# Changing a minibinder against a phage tail protein

The starting design is a 65-residue minibinder that sets a helix, a loop and three strands against a phage tail protein from Enterobacter.

Target sequence: MGYVYRASTGGFYCDELEAVYRKAGTWPGFFVRVSDEDYRNLMEGLSQGKMIVPNKQCYPVLQERPAPSRDELIAEAEEKRRELIESALQSISVIQLKQMNGRSLTEKEVTRLNDVLDYIEALEATETDAAPDIHWPELAA

Starting design: SIPEAFLAIIERFKRRGVPGVNLMSADVVKEDGDIVIRLKVMYYLKNKLYVKEFKYKNGKLYELR

Predicted structure:
């Protein structure tokens, strides 16, 4: 099994699947051939959190991730906070529908609702400008 | 077939502007009497690796998480 790499797309293309790529019109017109050993090493590096970039010969090589800027760290933290809040709200969506339709909640549902509300409040109180050293609140199962 | 399933994946990603999708694995399994192909693909976008899993059943492609 062999692989080719196109620097402009960052993509690897398996030789055995060339006909499939050509049928889709995505087989690269310019590429470099990558040895099986290098391909394995590149995939290993990806699993370790490195990134793959083309060198001057358009050959794929591993590079360490650049350290994110303070602004990027804060933005990532803000996005994570938003995602955690959204996920928490979704987890009680049925409870919210019951309340909107005047239905009674069970004791377990009241407990769950209060746990989620406390969690969201803690999330909203979490300072993201302390990124990356943020202790995110946790919500029990 | 695996080539047909992967073609469907490539075309879906091509419409999303990602032409360089690599097939990581493909497995043919039997689910409830049907032949199903499970595929994992990877693509690299803006220095990040993404992995997507798909199921191909009866000529239809289903995106998994």
């Amino acid at each position: 099994m062999g692989y080719v790499y196109r620097a402009s797309t960052g993509g690897f293309y398996c030789d055995e699947l060339e006909a499939v790529y050509r049928k889709a019109g995505t087989w690269p017109g310019f590429f470099v051939r990558v040895s099986d050993e290098d391909y394995r090493n590149l995939m290993e590096g990806l699993s370790q959190g490195k990134m793959i970039v083309p060198n001057k010969q358009c050959y794929p090589v591993l590079q360490e991730r650049p350290a994110p800027s303070r602004d990027e760290l804060i933005a990532e933290a803000e996005e994570k906070r938003r995602e955690l809040i959204e996920s928490a709200l979704q987890s009680i969506s049925v409870i919210q529908l019951k309340q909107m339709n005047g239905r009674s909640l069970t004791e377990k549902e009241v407990t769950r609702l209060n746990d989620v509300l406390d969690y969201i409040e803690a999330l909203e109180a979490t300072e993201t400008d302390a990124a990356p050293d943020i202790h995110w609140p946790e919500l029990a199962a | 077939s695996i080539p047909e399933a992967f073609l469907a994946i490539i075309e879906r990603f091509k419409r999303r502007g990602v032409p360089g999708v690599n097939l990581m694995s493909a497995d043919v399994v039997k689910e409830d009497g049907d032949i199903v192909i499970r595929l994992k693909v990877m693509y690299y976008l803006k220095n990040k690796l993404y992995v997507k899993e798909f199921k191909y059943k009866n000529g239809k492609l289903y995106e998994l998480r």

The binder's first helix lays F6, L7, I10 and K14 across a patch running from target L17 to T26. In the following loop, P19 touches target T9 and T26, and V21 hydrogen-bonds to target Y21. On the strands, N22 meets target F12 and Y39, L23 meets target L17, and M42, Y44 and L49 between them reach target M43, L46 and I52.

Nothing here was measured: all structures and outcomes are computed predictions. Each variant is made from and compared with the working design, the best so far, and a change is kept only where stated. Residues not marked as the target's belong to the binder.

## I10L

I10, in the first helix, touches target V20, Y21, A24 and T26. Does leucine here improve predicted binding?

Prediction: Yes, and I10L joins the working design.

L10 keeps the first three contacts, while both it and P19 lose target T26. Elsewhere, F6 gains target V20, Y44 gains target G10, and the G20 backbone hydrogen-bonds to target Y13. Moving the side chain's branch outward may let the whole binder settle better.

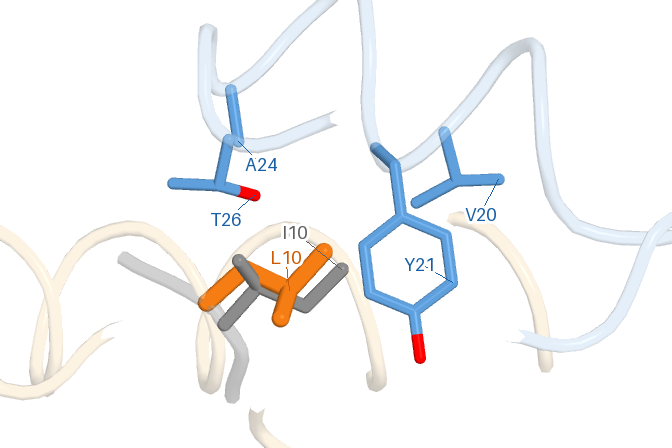
I10L with target V20, Y21, A24 and T26, showing the old side chain in gray, the new in orange and target residues in blue. Throughout, dashed lines are the polar contacts of just the one model drawn; a bond that most other predictions lack is treated as absent in the text.

## V21F

Loop residue V21 hydrogen-bonds through its backbone to target Y21. Is the effect of phenylalanine on modelled affinity positive, negative or null?

Prediction: Strongly negative.

The binder can no longer be placed reliably. The bulky ring may keep the loop from lying where that bond can form.

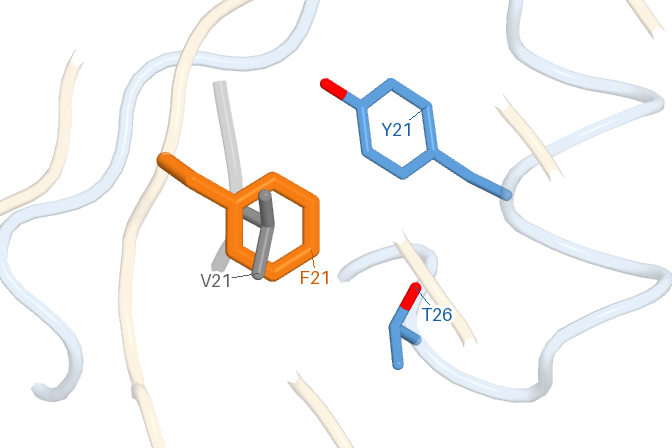
V21F with target Y21 and T26.

## L7M

L7 rests against V20, K23 and A24 on a target helix. Does methionine favour binding or disfavour it?

Prediction: Disfavours it.

M7 touches the same residues, so the contacts do not explain the loss. A more flexible chain may cost more to hold still.

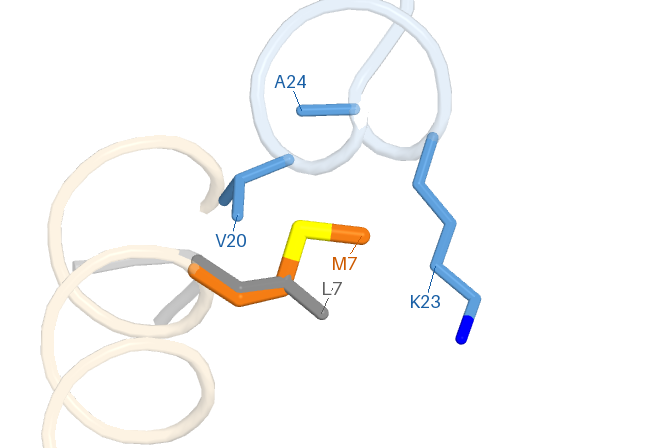
L7M with target V20, K23 and A24.

## P3I

P3, early in the first helix, only grazes target V20. Is binding expected to be tighter or looser with isoleucine?

Prediction: Neither, really.

I3 makes the same glancing contact, probably too marginal to matter.

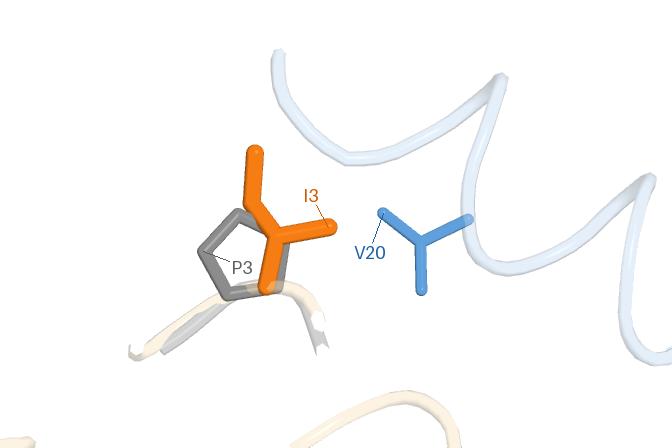
P3I beside target V20.

## L7I

Helix residue L7 covers target V20, K23 and A24. Does its isomer isoleucine improve computed binding?

Prediction: No, it makes binding much worse.

I7 keeps target V20 and K23 but loses A24. Branching next to the backbone seems to give the wrong shape for this surface.

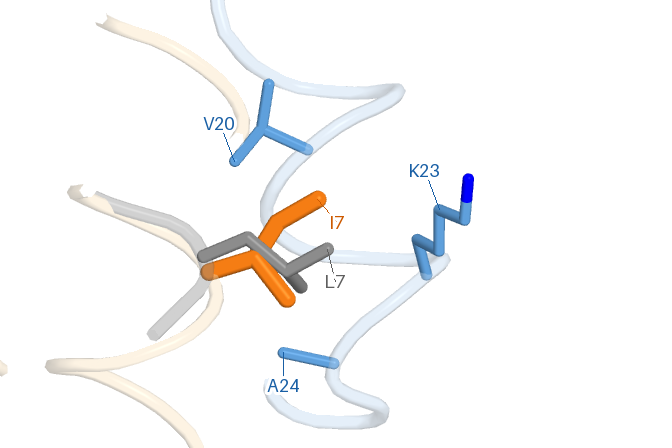
L7I with target V20, K23 and A24.

## G33D

G33 sits in a loop with no lasting target contact. Is aspartate's expected effect on affinity positive, negative or null?

Prediction: Essentially null.

D33 also stays clear of the target, so its charge presumably faces water.

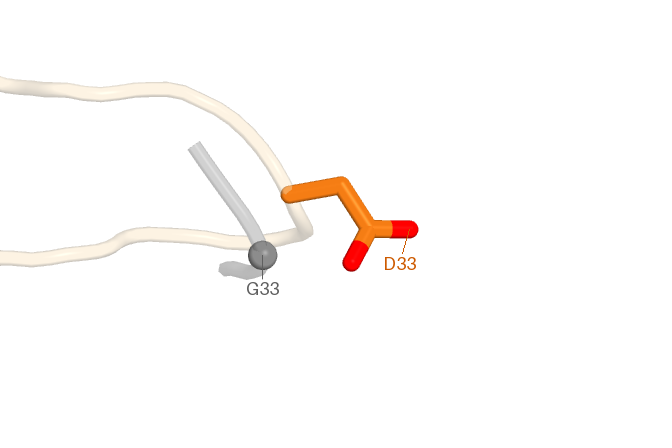
G33D, with the old binder laid onto the new pose and no target residue near enough to draw.

## Y44M

In the working design, Y44 on the second strand lies against target G10. Does methionine favour modelled binding or disfavour it?

Prediction: Neither, it seems.

M44 just brushes target T9 and G10, and M42 loses target L46. The tyrosine ring appears to add little that methionine cannot.

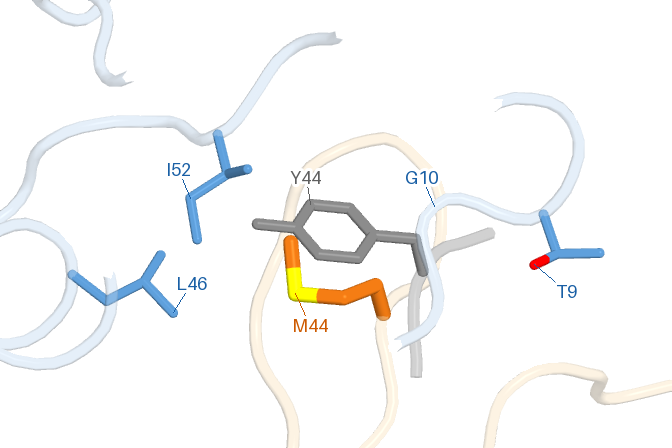
Y44M with target T9, G10, L46 and I52.

## F6P

F6, in the first helix, nestles against target L17, V20 and Y21. Tighter or looser binding with proline?

Prediction: Far looser.

No dependable bound arrangement emerges. Proline removes the aromatic surface and lacks the backbone NH used in helical hydrogen bonds, and either loss could contribute.

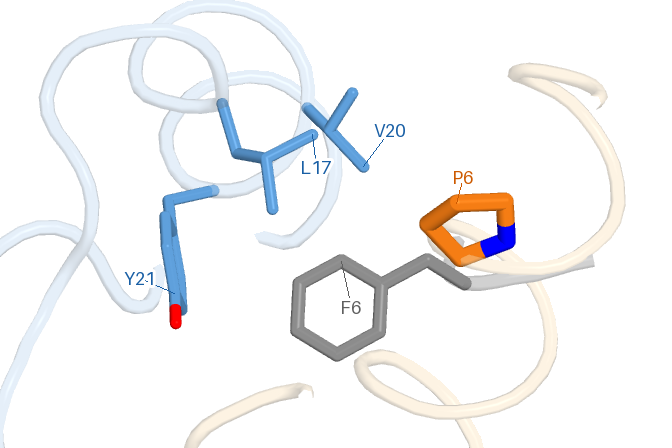
F6P laid onto the earlier design's pose, with target L17, V20 and Y21.

## F6I

Isoleucine offers a smaller hydrophobic group in place of the F6 ring on target L17, V20 and Y21. Does it improve predicted binding?

Prediction: No, it weakens binding greatly.

The binder's placement is again uncertain. Together with F6P, this suggests the patch needs the reach and flat face of a ring.

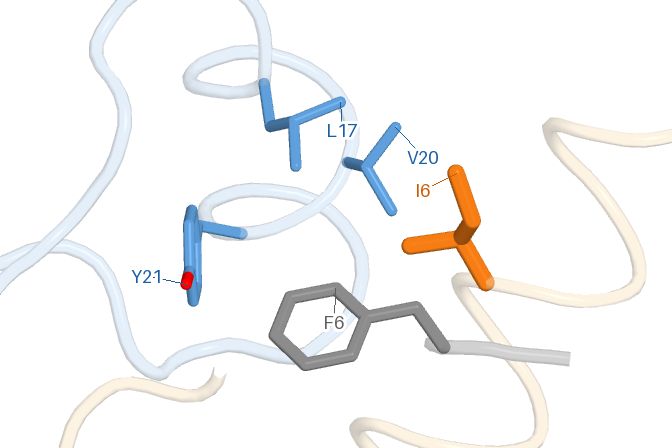
F6I with target L17, V20 and Y21.

## G20I

The backbone of loop residue G20 hydrogen-bonds to target Y13. Is isoleucine's effect on computed affinity positive, negative or null?

Prediction: Sharply negative.

I20 touches target T9 and G11, but the hydrogen bond disappears. P19 also loses target T9, and Y44 loses target G10. A side chain here probably displaces the loop.

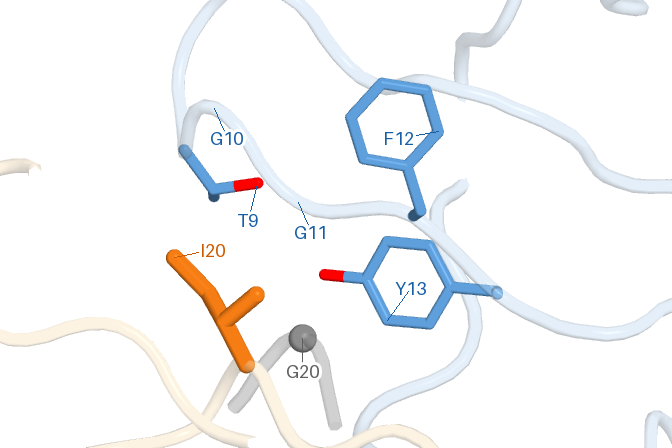
G20I with target T9, G10, G11, F12 and Y13.

## K14E

Helix residue K14 hydrogen-bonds to the backbone of target A24 and leans on target T26. Does glutamate favour binding or disfavour it?

Prediction: Disfavours it heavily.

The modelled complex becomes unreliable. Lysine can donate a hydrogen bond to a carbonyl at the end of the target helix, whereas negatively charged glutamate cannot and may be repelled.

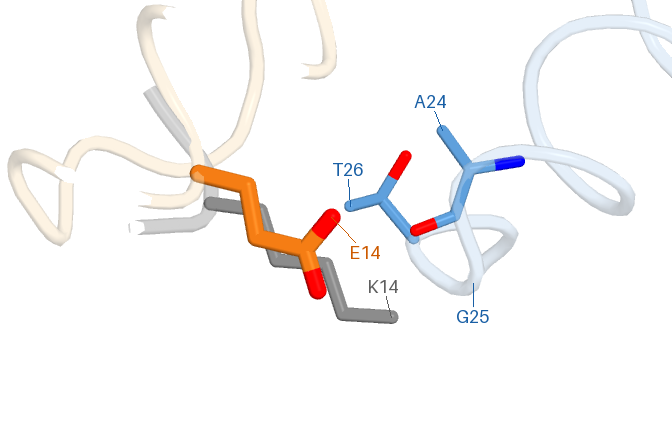
K14E with target A24, G25 and T26.

## G20Y

Tyrosine puts a ring on G20, whose backbone bonds to target Y13. Is modelled binding tighter or looser?

Prediction: Much looser.

Y20 meets target T9, G11 and Y13 without that bond, while P19 loses target T9 and M42 loses target L46. The added packing apparently cannot repay the disturbed fit.

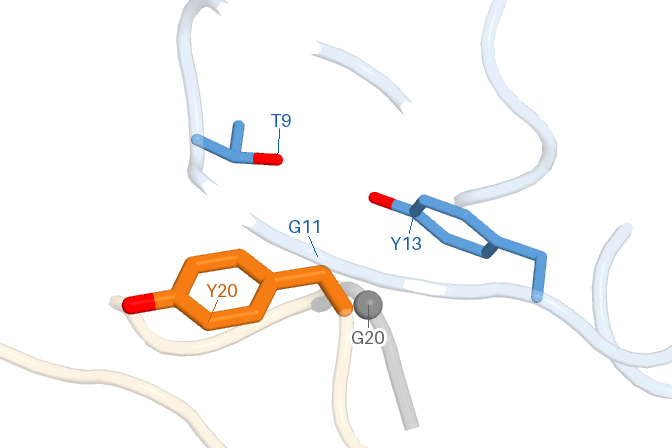
G20Y with target T9, G11 and Y13.

## M42I

M42 extends from the second strand to target M43 and L46. Should isoleucine improve binding?

Prediction: No, binding is far worse.

I42 only skims both residues. Methionine's long, unbranched chain likely spans a gap that isoleucine cannot.

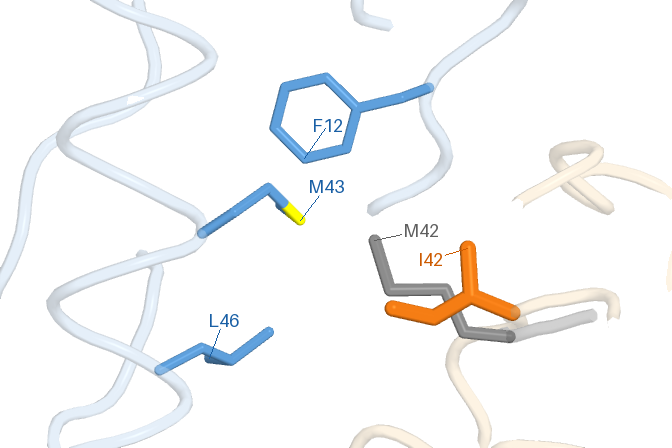
M42I with target F12, M43 and L46.

## V29Y

V29, on the first strand, makes no consistent target contact. Is tyrosine's predicted effect on affinity positive, negative or null?

Prediction: About null.

Y29 finds no partner either, as expected for a position outside the interface.

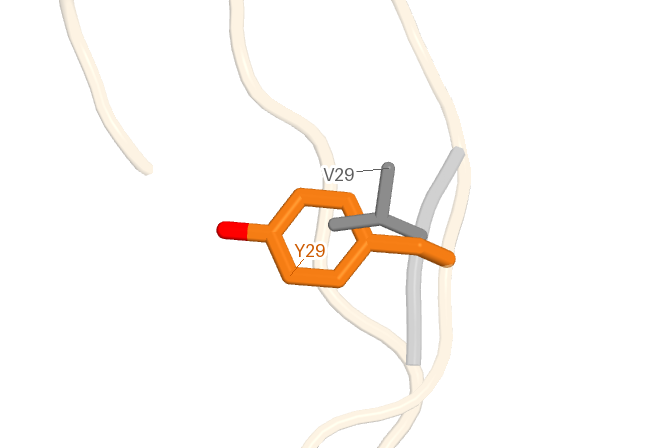
V29Y, with the old binder laid onto the new pose and no target residue within drawing range.

## L10A

Helix residue L10 fits against target V20, Y21 and A24. Does alanine favour computed binding or disfavour it?

Prediction: Strongly disfavours it.

The binder has no well-defined seat on the target. A lone methyl group probably leaves a hollow in the hydrophobic contact.

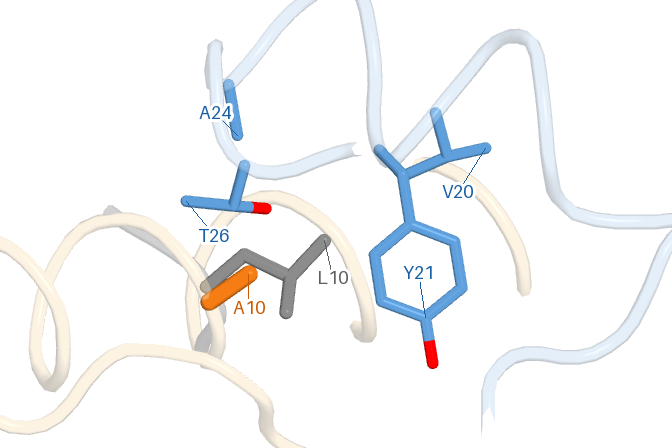
L10A laid onto the earlier design's pose, with target V20, Y21, A24 and T26.

## G20W

Tryptophan replaces G20, the loop's backbone link to target Y13. Tighter or looser binding?

Prediction: Looser.

W20 lies against target G11 and Y13 but lacks the hydrogen bond. P19, N22 and M42 lose target T9, F12 and L46, respectively. All three replacements for glycine break the same bond, a likely shared cause, though the contacts do not explain why the largest costs least.

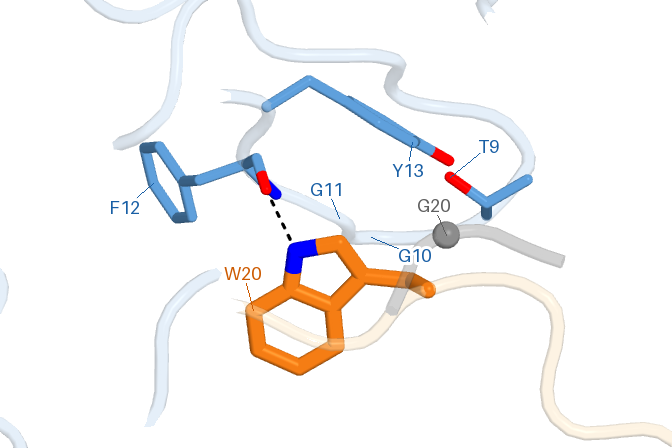
G20W with target T9, G10, G11, F12 and Y13.

## L23W

L23, on the first strand, contacts target L17. Does tryptophan improve modelled binding?

Prediction: No, it makes binding much worse.

W23 still touches target L17, while Y44 gains target I52 and M42 loses target L46. The large ring may shift the strands, but these contacts alone do not account for so large a drop.

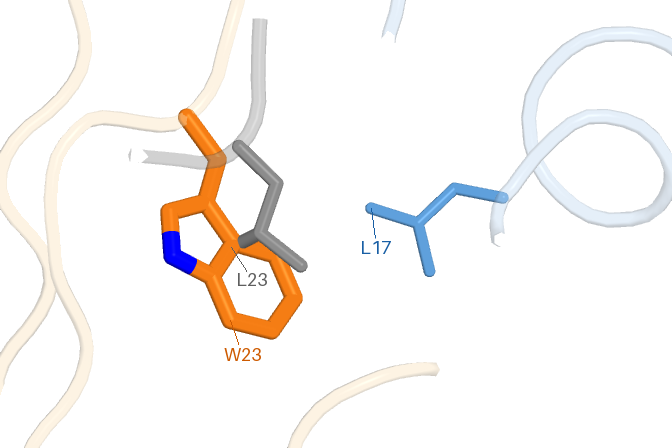
L23W beside target L17.

## L10E

Glutamate replaces L10 where it meets target V20, Y21 and A24. Is the expected effect on affinity positive, negative or null?

Prediction: Very negative.

No trustworthy complex results. Burying a charge is costly, and glutamate, like alanine, presumably fails to supply leucine's hydrophobic bulk.

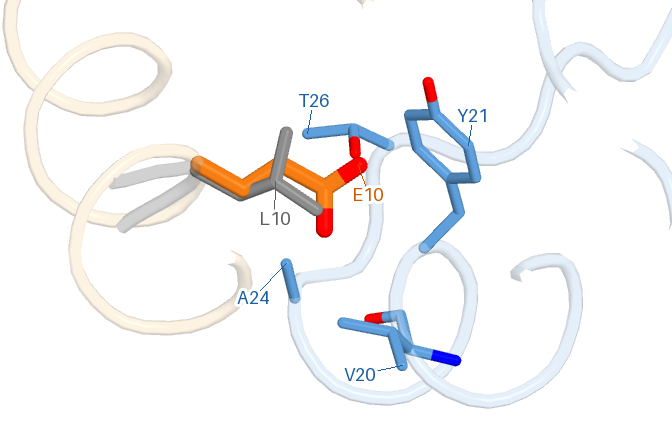
L10E laid onto the earlier design's pose, with target V20, Y21, A24 and T26.

## P19D

Loop residue P19 rests on target T9. Does aspartate favour predicted binding or disfavour it?

Prediction: Favours it greatly, and P19D joins the working design.

D19 keeps target T9 and adds a hydrogen bond to target Y13, which also bonds to the G20 backbone. A carboxylate is a good acceptor for a tyrosine, and this second link likely secures the loop. Release from proline's rigidity may help too.

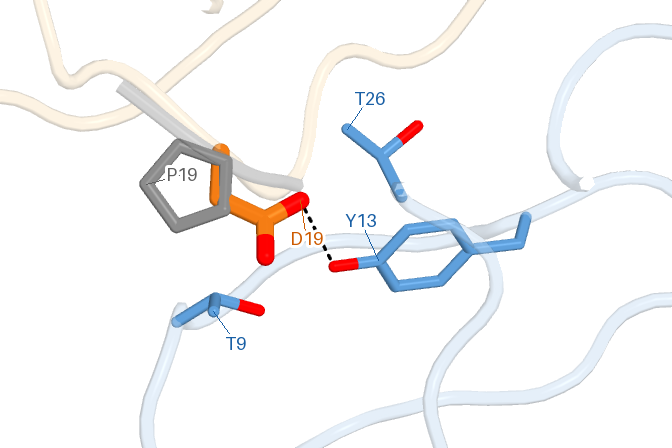
P19D with target T9, Y13 and T26.

## The final design

The best design carries I10L and P19D. It is predicted to bind far better than the start, with a confidently modelled interface.

Final sequence: SIPEAFLAILERFKRRGVDGVNLMSADVVKEDGDIVIRLKVMYYLKNKLYVKEFKYKNGKLYELR

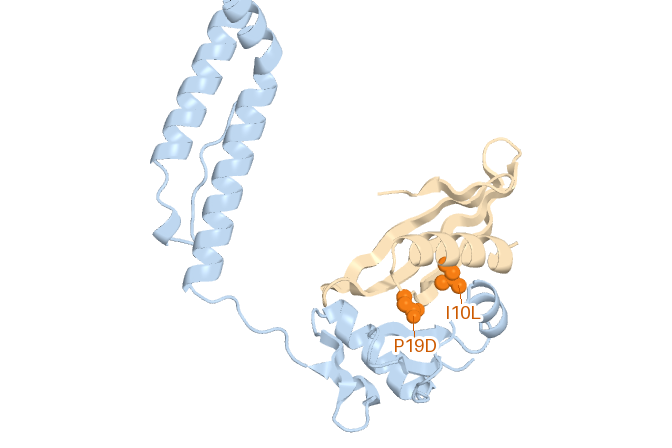
The final complex, with the target pale blue, the binder pale orange and the side chains changed by I10L and P19D as orange spheres.

## What this target wants from a binder

The predictions favour a closely fitted hydrophobic helix face against target L17, V20, Y21 and A24, with phenylalanine at binder position 6 and leucines at 7 and 10. Shape matters, since even exchanging leucine and isoleucine alters the outcome. Beside this face, they favour lysine at 14 to bond with the backbone of target A24.

In the loop, they favour aspartate at 19 and glycine at 20, both hydrogen-bonded to target Y13, and compact valine at 21. On the strands, they prefer leucine at 23 and methionine's reach at 42. N22 and L49 also contact the target but remain untested, while the changes tried at 3, 29, 33 and 44 make little difference.

The predictions argue against losing the ring at 6, placing a tiny or charged residue at 10, reversing the charge at 14, adding bulk at 20, 21 or 23, and shortening the side chain at 42.